# Designing a nanobody against a Fulvivirga 3-hydroxyacyl-ACP dehydratase

The target is 3-hydroxyacyl-ACP dehydratase from Fulvivirga, possibly one domain of it.

Target sequence: MLNGSLYKINTCEDIDDQIEAELTLDQNHPIFEGHFPGQPVLPGVCLLEILKDLLNTYNDTEYVLRDGSNIKYMKMVDPRQSPELTFKINQKAEDDSLQVSATSYMTNGEANFKFKGLFVKE

Starting nanobody, numbered sequentially along the chain: QVQLVETGGGLVQAGGSLRLSCATSGFDIENYISGWYRQAPGKERELVASIFNVDNIKYADSVKGRFTISRDNAKNTISLEMNSLKPDDTAVYYCNIEDFFFLRLLNWGQGTQVTVSS

Predicted structure:
């Protein structure tokens, strides 16, 4: 369970049909104690889980990832240097499917993660 | 199991240069975090340099401008070019590979000794 443990959602707003969510990472979370002595890194799986959690919270629906047609990890996230992430998400619902494109930004404004894919109702 | 073999260590005078190489086998390294770490006697193992997914490179402050990490995905090798070596750089140097998605350590190498004399 990552929301409320690994990260806290500070804001989640709809701005011109784009979801903008700001969150803060818990830099003391055990997940950062991986096999990188002295270099905590947010795992790639966590970025996907955060995206899913944001979509499900915003839509009040249990979507699951069906297809990630384009997933890019561009920068490693060190929570000591980038304690905050901002997700900008575009979604389009079609019946039981949700077409999603999202970009995550680090505290310094650089993009670290881009996603394009399909979620479906569980 | 992934195997990592470090080479290139040795004894060098201060101000000299060495090039470490880490040969990997059993997989393509492109989507993994590759790193060089070092451990001096009585000290914790510390990051020297890491490289992820082409262009994401990080250096310890103590080696910036002197060390260069690189990798050759076609040859599955990770290299560390060390210039302007100082006695404080004396340590065993280890390479490692980690799966970025789950951050699971695939392996450490056996280590190669670098000794910098004054």
């Amino acid at each position: 369970m990552l929301n409320g443990s690994l990260y806290k959602i500070n804001t989640c707003e709809d701005i011109d049909d784009q979801i903008e969510a700001e969150l803060t990472l818990d830099q003391n979370h055990p997940i950062f104690e991986g096999h990188f002595p002295g270099q905590p890194v947010l795992p790639g799986v966590c970025l996907l889980e955060i995206l899913k959690d944001l979509l499900n919270t915003y839509n009040d629906t249990e979507y699951v990832l069906r297809d990630g047609s384009n997933i890019k990890y561009m920068k490693m996230v060190d929570p000591r240097q980038s304690p905050e992430l901002t997700f900008k998400i575009n979604q389009k619902a079609e019946d039981d499917s949700l077409q999603v494109s999202a970009t995550s930004y680090m505290t310094n404004g650089e993009a670290n993660f881009k996603f394009k894919g399909l979620f479906v109702k569980e | 199991q992934v195997q990592l073999v470090e080479t290139g260590g040795g004894l060098v005078q201060a101000g000299g240069s060495l090039r470490l190489s880490c040969a990997t086998s059993g997989f393509d390294i492109e989507n993994y975090i590759s790193g060089w770490y070092r451990q001096a006697p009585g000290k914790e193992r510390e990051l020297v340099a890491s490289i992820f997914n082409v262009d994401n490179i990080k250096y310890a402050d103590s080696v910036k401008g002197r060390f260069t990490i690189s990798r050759d995905n076609a040859k599955n090798t990770i290299s560390l070019e060390m210039n302007s070596l100082k006695p404080d750089d004396t340590a065993v140097y280890y390479c490692n590979i980690e799966d970025f998605f789950f951050l699971r350590l695939l392996n450490w190498g056996q280590g190669t000794q670098v000794t910098v004399s004054s």

Every structure here is a computed model, and the effect of each sequence change was inferred from how a structure prediction model scored the interface, not from an experiment.

## CDR2 and CDR3

The first mutant carried Asn56Phe, a swap in the nanobody's CDR2, and was compared with the running best, at this point the starting design. It ranked worse, so Asn56 stayed. The swap trades a small polar side chain for a large aromatic one, but the model settled on no reliable docking for either version. The contacts therefore can't explain the result.

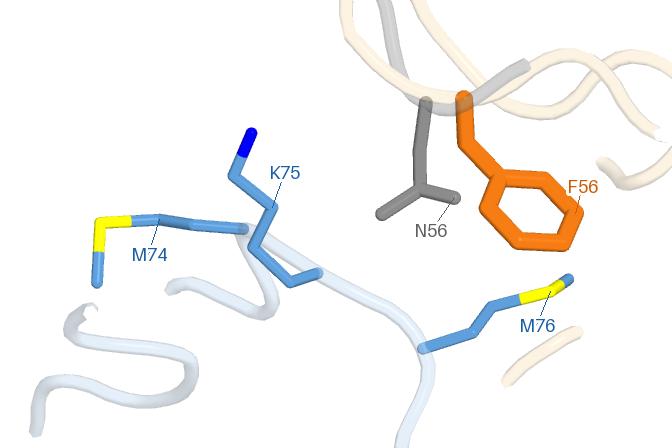
Asn56Phe in CDR2, with the old side chain in gray, the new one in orange and the target's Met74, Lys75 and Met76 in blue. These views use one predicted model apiece and draw its polar contacts as dashes; the discussion ignores those that don't recur across predictions.

The next mutant paired two swaps, Asn56Phe/Leu105Pro, the second of them in CDR3. Predicted binding was weaker than for the running best, and neither swap was kept. Proline stiffens a backbone and removes its N-H group, which can matter in a binding loop. With no dependable pose before or after, though, that remains general chemistry, and the pair can't be split into separate effects.

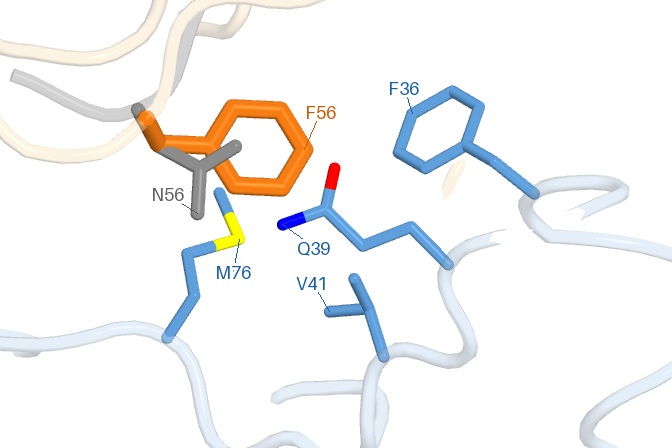
Asn56Phe from the double mutant, with the old binder laid onto the new pose and the target's Phe36, Gln39, Val41 and Met76 drawn.

Phe100Asn came next, replacing a large aromatic side chain in CDR3 with a small polar one. This mutant underperformed the running best in silico, and Phe100 was retained. Losing a greasy surface could be the cause, but neither version had a docking clear enough to show what residue 100 was touching.

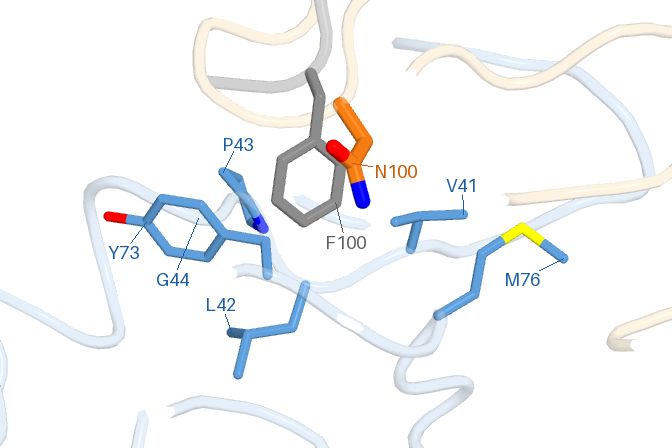
Phe100Asn in CDR3, with the target's Val41, Leu42, Pro43, Gly44, Tyr73 and Met76 drawn.

Leu103Gly, also in CDR3, removed a bulky hydrophobic side chain altogether. The swap was predicted to boost binding by a large margin, and Gly103 was carried forward. The model now gave a settled docking, in which Gly103 came only lightly against the target's Gly34, His35 and Pro43. Glycine offers little surface of its own, so the benefit may come from what was removed: a smaller, more flexible residue could let the loop sit closer to the target. Leu103 had no clear pose for comparison, so this is only an inference.

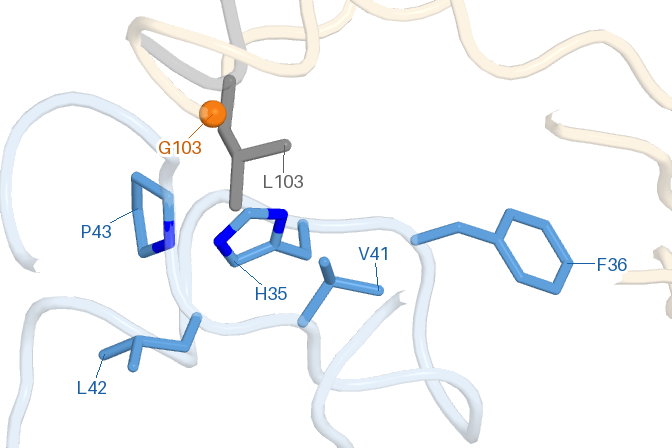
Leu103Gly in CDR3, beside the target's His35, Phe36, Val41, Leu42 and Pro43.

## Around Met76 and Val45

With a docked model available, Asn56Asp could be read in contacts. It outperformed the running best in silico, and Asp56 was carried forward. Asn56 had used its side chain to hydrogen-bond to the backbone of the target's Met74 and Met76, while resting against Lys75 and Met76. Asp56 kept the bond to Met76's backbone and the contact with Lys75, and the binder's Phe52 also came to rest on Lys75. A negative charge near a positively charged lysine may help, but no salt bridge was modelled, so charge is at best part of the answer.

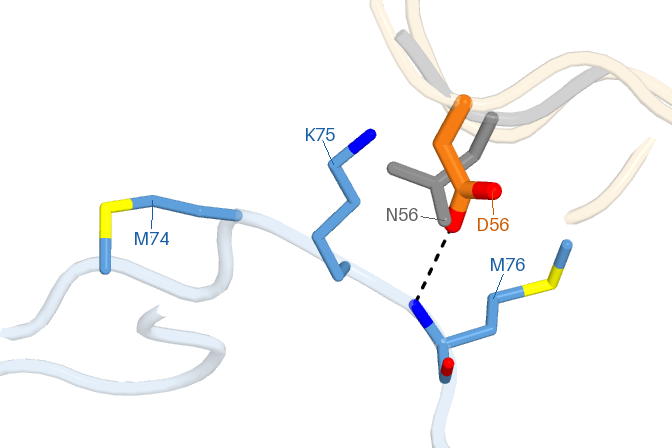
Asn56Asp in CDR2, with the target's Met74, Lys75 and Met76 drawn.

Phe101Leu exchanged one hydrophobic CDR3 side chain for a smaller one. Predicted binding was about the same, and the running best kept Phe101. The phenylalanine lay against the target's Gly44, Val45, Leu48 and Tyr73. Leucine kept only Gly44 and Tyr73, although the neighboring Phe102 picked up Val45. The backbone-to-backbone hydrogen bonds from residue 101 to Gly44 and Val45 were present in both models. Those bonds, together with a side chain that was still greasy, may be why so little changed.

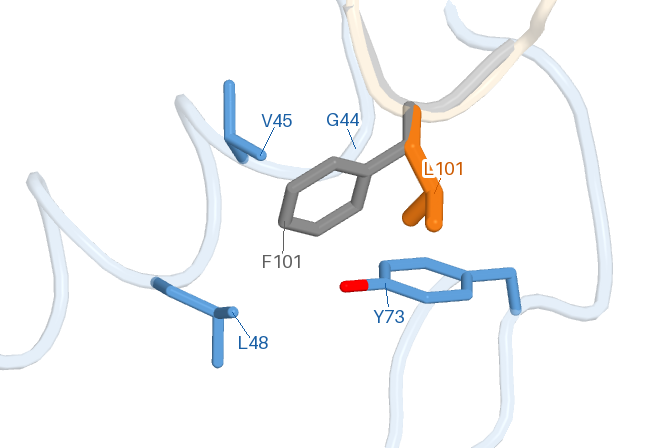
Phe101Leu in CDR3, against the target's Gly44, Val45, Leu48 and Tyr73.

The following mutant combined Asn31Gly in CDR1 with Lys58Arg in CDR2. Together they were predicted to improve binding, and both were carried forward. Residue 31 had no lasting contact with the target in either form. At residue 58, lysine had only grazed the target's Met76 and Asp78, whereas arginine hydrogen-bonded to Met76's backbone through its side chain and lay along that residue. The visible gain is thus at position 58, but the swaps were made together, and the credit can't be assigned to either one.

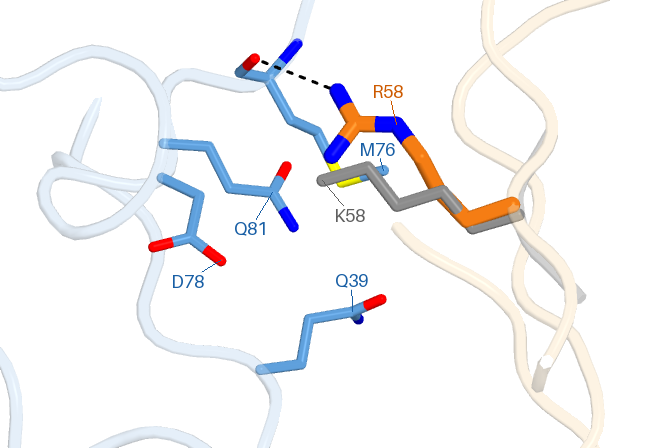
Lys58Arg in CDR2, with the target's Gln39, Met76, Asp78 and Gln81 drawn.

Phe101His returned to the CDR3 position that meets Val45. This mutant ranked worse, so Phe101 remained. Histidine held on to the backbone bonds with the target's Gly44 and Val45, but its side chain touched only Val45, giving up Gly44, Leu48 and Tyr73. A new contact between the binder's Asn96 and the target's Phe36 did not make up the difference. Histidine is more polar than phenylalanine, which probably suits this largely hydrophobic patch less well.

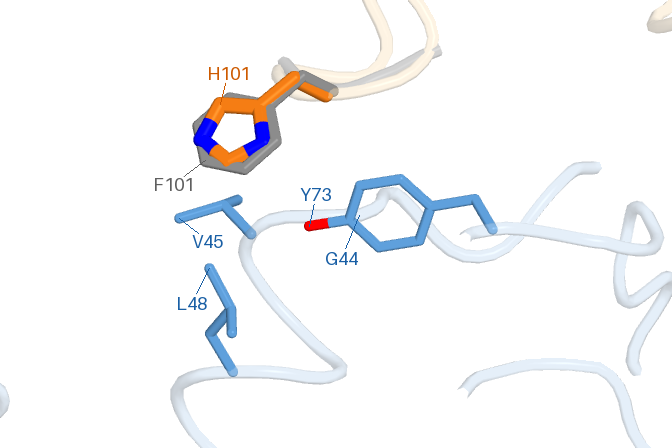
Phe101His in CDR3, against the target's Gly44, Val45, Leu48 and Tyr73.

Phe52His made the same exchange in CDR2. This time there was no real change in predicted binding, and Phe52 stayed in the running best. Phe52 had covered the target's Tyr73, Met74, Lys75 and Met76; His52 kept Tyr73 and Met76. Nearby, Asp56 gained contact with Met74, and Asn53 moved its side-chain hydrogen bond from Met74's backbone to Tyr73's, while Ser50 lost its bond to Gln39. Histidine is also a flat aromatic ring, which may be enough here, with gains and losses around it roughly balancing.

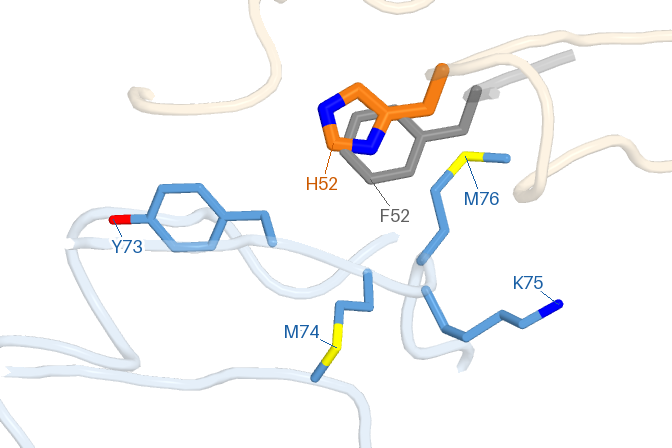
Phe52His in CDR2, with the target's Tyr73, Met74, Lys75 and Met76 drawn.

## Across CDR1, CDR2 and CDR3

Arg58Ser/Gly103Leu shortened a CDR2 side chain and put leucine back in CDR3. The pair ranked far worse than the running best, and neither swap was kept. Ser58 hydrogen-bonded to the target's Gln39 but lost everything Arg58 had made with Met76. Leu103 actually gained contacts, lying against His35, Val41 and Pro43, with a backbone hydrogen bond to His35. Elsewhere, the binder's Ile33 and Phe100 both came away from Val41, and Phe52 came away from Met74, despite new contacts from Leu47, Phe100 and Phe102. More contact at one residue evidently didn't mean a better predicted interface, though the pair doesn't show which swap cost more.

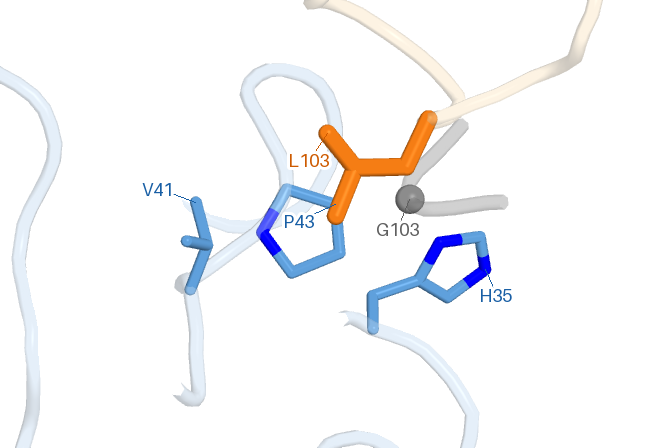
Gly103Leu from the double mutant, beside the target's His35, Val41 and Pro43.

Asp56Glu kept the negative charge in CDR2 and lengthened the side chain. It was predicted to impair binding severely, so Asp56 stayed. On its own contacts, Glu56 looked good: it formed a salt bridge with the target's Lys75, touched Met76 and preserved the hydrogen bond to Met76's backbone. Around it, however, Phe52 lost Met74, and Asp55 lost its backbone hydrogen bond to Lys75. The extra length may have disturbed these neighbors, but the contacts alone don't fully account for so large a drop.

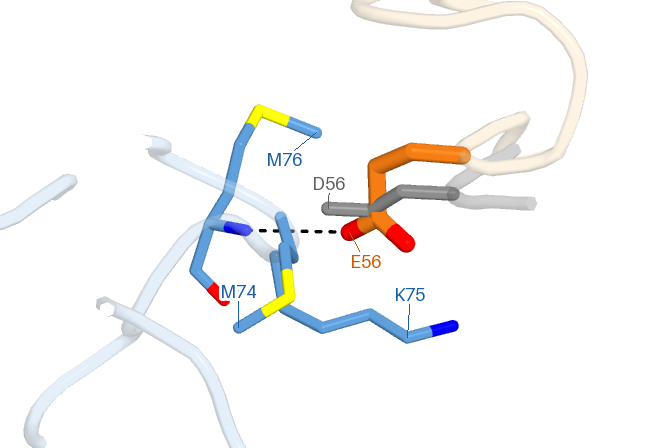
Asp56Glu in CDR2, with the target's Met74, Lys75 and Met76 drawn.

Gly103Asn placed a small polar side chain in CDR3. Predicted binding was weaker, and Gly103 was retained. Asn103 hydrogen-bonded through its side chain to the backbone of the target's Ile31 and Val41 and rested on Pro43, where glycine had made only light contacts. As the added bonds brought no predicted benefit, the likelier problem is the space a side chain takes up here.

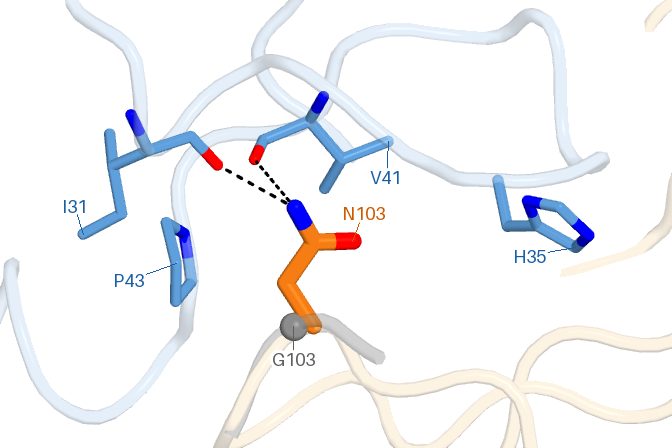
Gly103Asn in CDR3, with the target's Ile31, His35, Val41 and Pro43 drawn.

Ile33Arg put a long, positively charged side chain into CDR1. The mutant ranked far worse, and Ile33 stayed. The isoleucine had lain against the target's Val41 and Met76; with arginine, the model no longer found a dependable docking. A charged group is a poor match for two hydrophobic side chains, which is the likely reason.

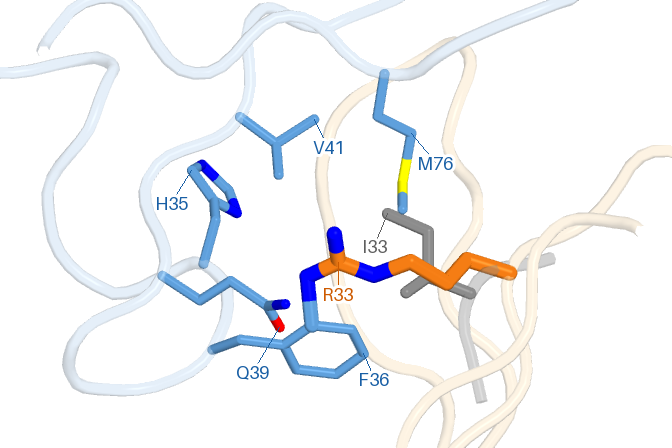
Ile33Arg in CDR1, near the target's His35, Phe36, Gln39, Val41 and Met76.

Gly103Glu brought a longer, negatively charged side chain to CDR3. In silico it underperformed the running best by a wide margin, leaving Gly103 in place. The docking became unreliable, so there are no new contacts to examine. Both the size and the charge of glutamate could contribute, and this mutant can't separate them.

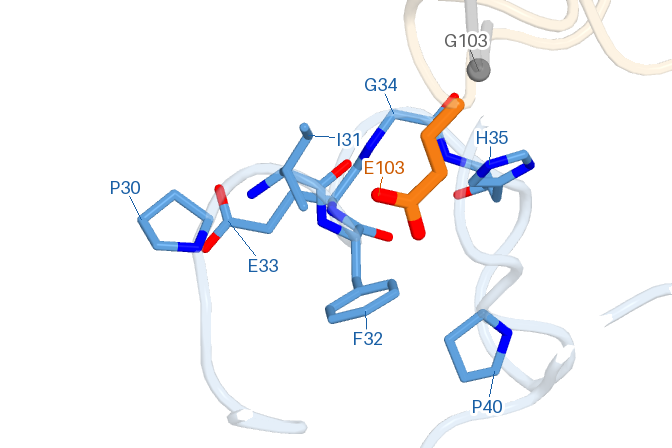
Gly103Glu in CDR3, laid onto the earlier design's pose, with the target's Pro30, Ile31, Phe32, Glu33, Gly34, His35 and Pro40 drawn.

Ile33Leu was a much gentler change in CDR1, between two hydrophobic side chains of equal size. Even so, predicted binding was weaker, and Ile33 was kept. Leucine stayed against the target's Met76 but exchanged Val41 for Phe36. Since the two residues differ mainly in where they branch, shape probably matters here as well as greasiness.

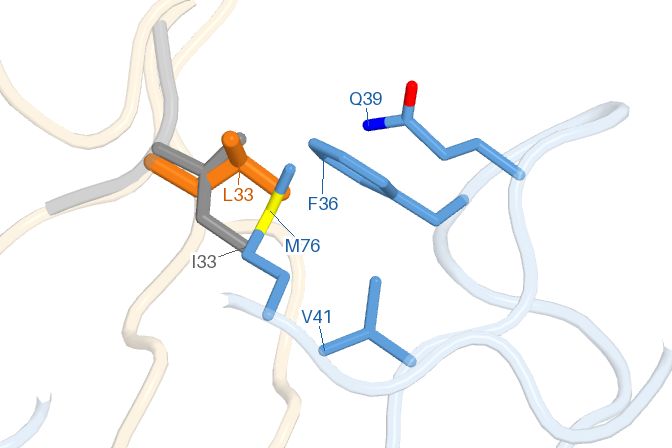
Ile33Leu in CDR1, with the target's Phe36, Gln39, Val41 and Met76 drawn.

Arg58Phe replaced a charged CDR2 side chain with an aromatic one. It was predicted to diminish binding, and Arg58 remained. Phe58 lost both the hydrogen bond to the backbone of the target's Met76 and the packing against that residue, leaving a faint contact with Gln39. Phe52 also let go of Met74 and Lys75. Phenylalanine's side chain can't make the hydrogen bond that arginine's did, which plausibly explains part of the loss.

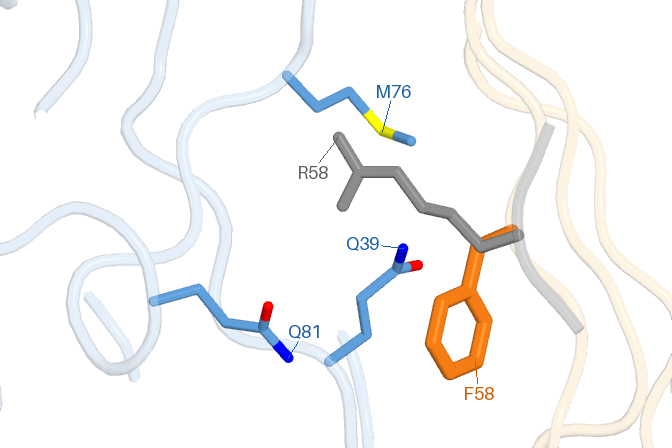
Arg58Phe in CDR2, with the target's Gln39, Met76 and Gln81 drawn.

Asp56Ile took the charge out of position 56 in CDR2. The mutant ranked far worse, and Asp56 was retained. Ile56 rested on the target's Met74 and Met76 but lost Lys75 and the hydrogen bond to Met76's backbone. Ile33 also lost Val41, and Phe52 lost Tyr73 and Met74. Isoleucine has neither a charge nor a hydrogen-bonding group in its side chain, a likely handicap beside Lys75.

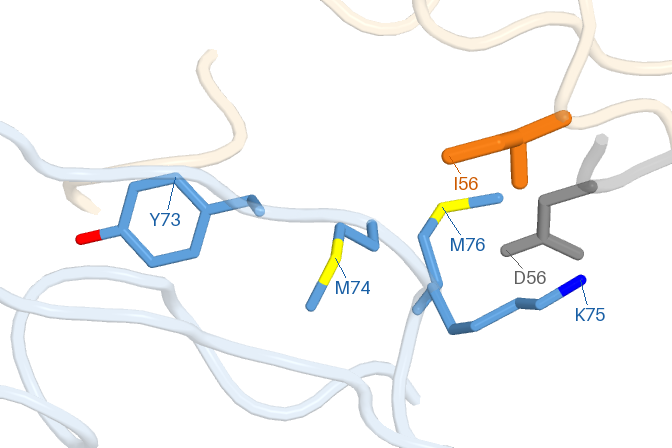
Asp56Ile in CDR2, with the target's Tyr73, Met74, Lys75 and Met76 drawn.

The overall best design therefore carries Asn31Gly, Asn56Asp, Lys58Arg and Leu103Gly, and its predicted binding is far stronger than the starting design's.

Final nanobody: QVQLVETGGGLVQAGGSLRLSCATSGFDIEGYISGWYRQAPGKERELVASIFNVDDIRYADSVKGRFTISRDNAKNTISLEMNSLKPDDTAVYYCNIEDFFFGRLLNWGQGTQVTVSS

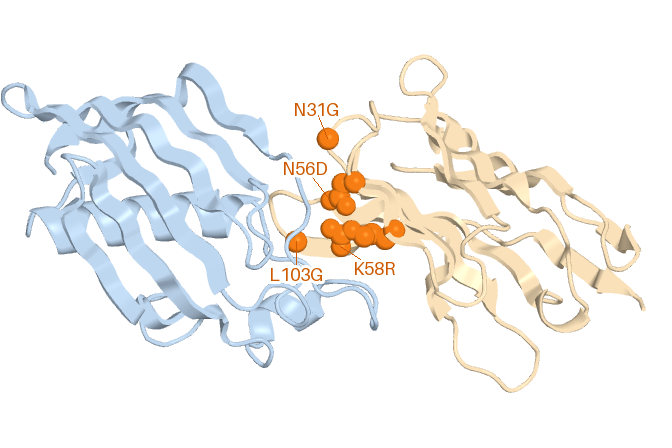
The whole final complex, with the target in pale blue, the binder in pale orange and the four changed side chains as orange spheres.

## What this target wants from a binder

The predictions favor a CDR2 that combines aromatic and polar contacts along the target's Tyr73 to Met76. Position 52 wants a flat ring, with Phe and His about equal. Position 56 wants Asp: Glu and Ile both ranked far worse, so neither charge nor greasiness is enough alone. At 58, Arg is favored over Phe; its advantage over Lys is less certain, because that swap came with Asn31Gly.

In CDR1, position 33 wants Ile against Val41 and Met76. Leu was weaker in the predictions, and the charged Arg much weaker.

In CDR3, position 101 wants a hydrophobic side chain for the patch around Gly44, Val45, Leu48 and Tyr73. Phe and Leu did equally well, while His fell behind. Phe100 lies against Val41, Gly44 and Tyr73 in the final model, and Asn ranked worse there, though that was tested before the docking had settled. Position 103 wants Gly; Asn and Glu ranked worse, as did Leu when paired with Arg58Ser.

What to avoid, then, is any side chain at 103, a charge at 33, and a longer or greasy residue at 56. An extra hydrogen bond or salt bridge is no guarantee of a better prediction if neighboring contacts are lost along the way.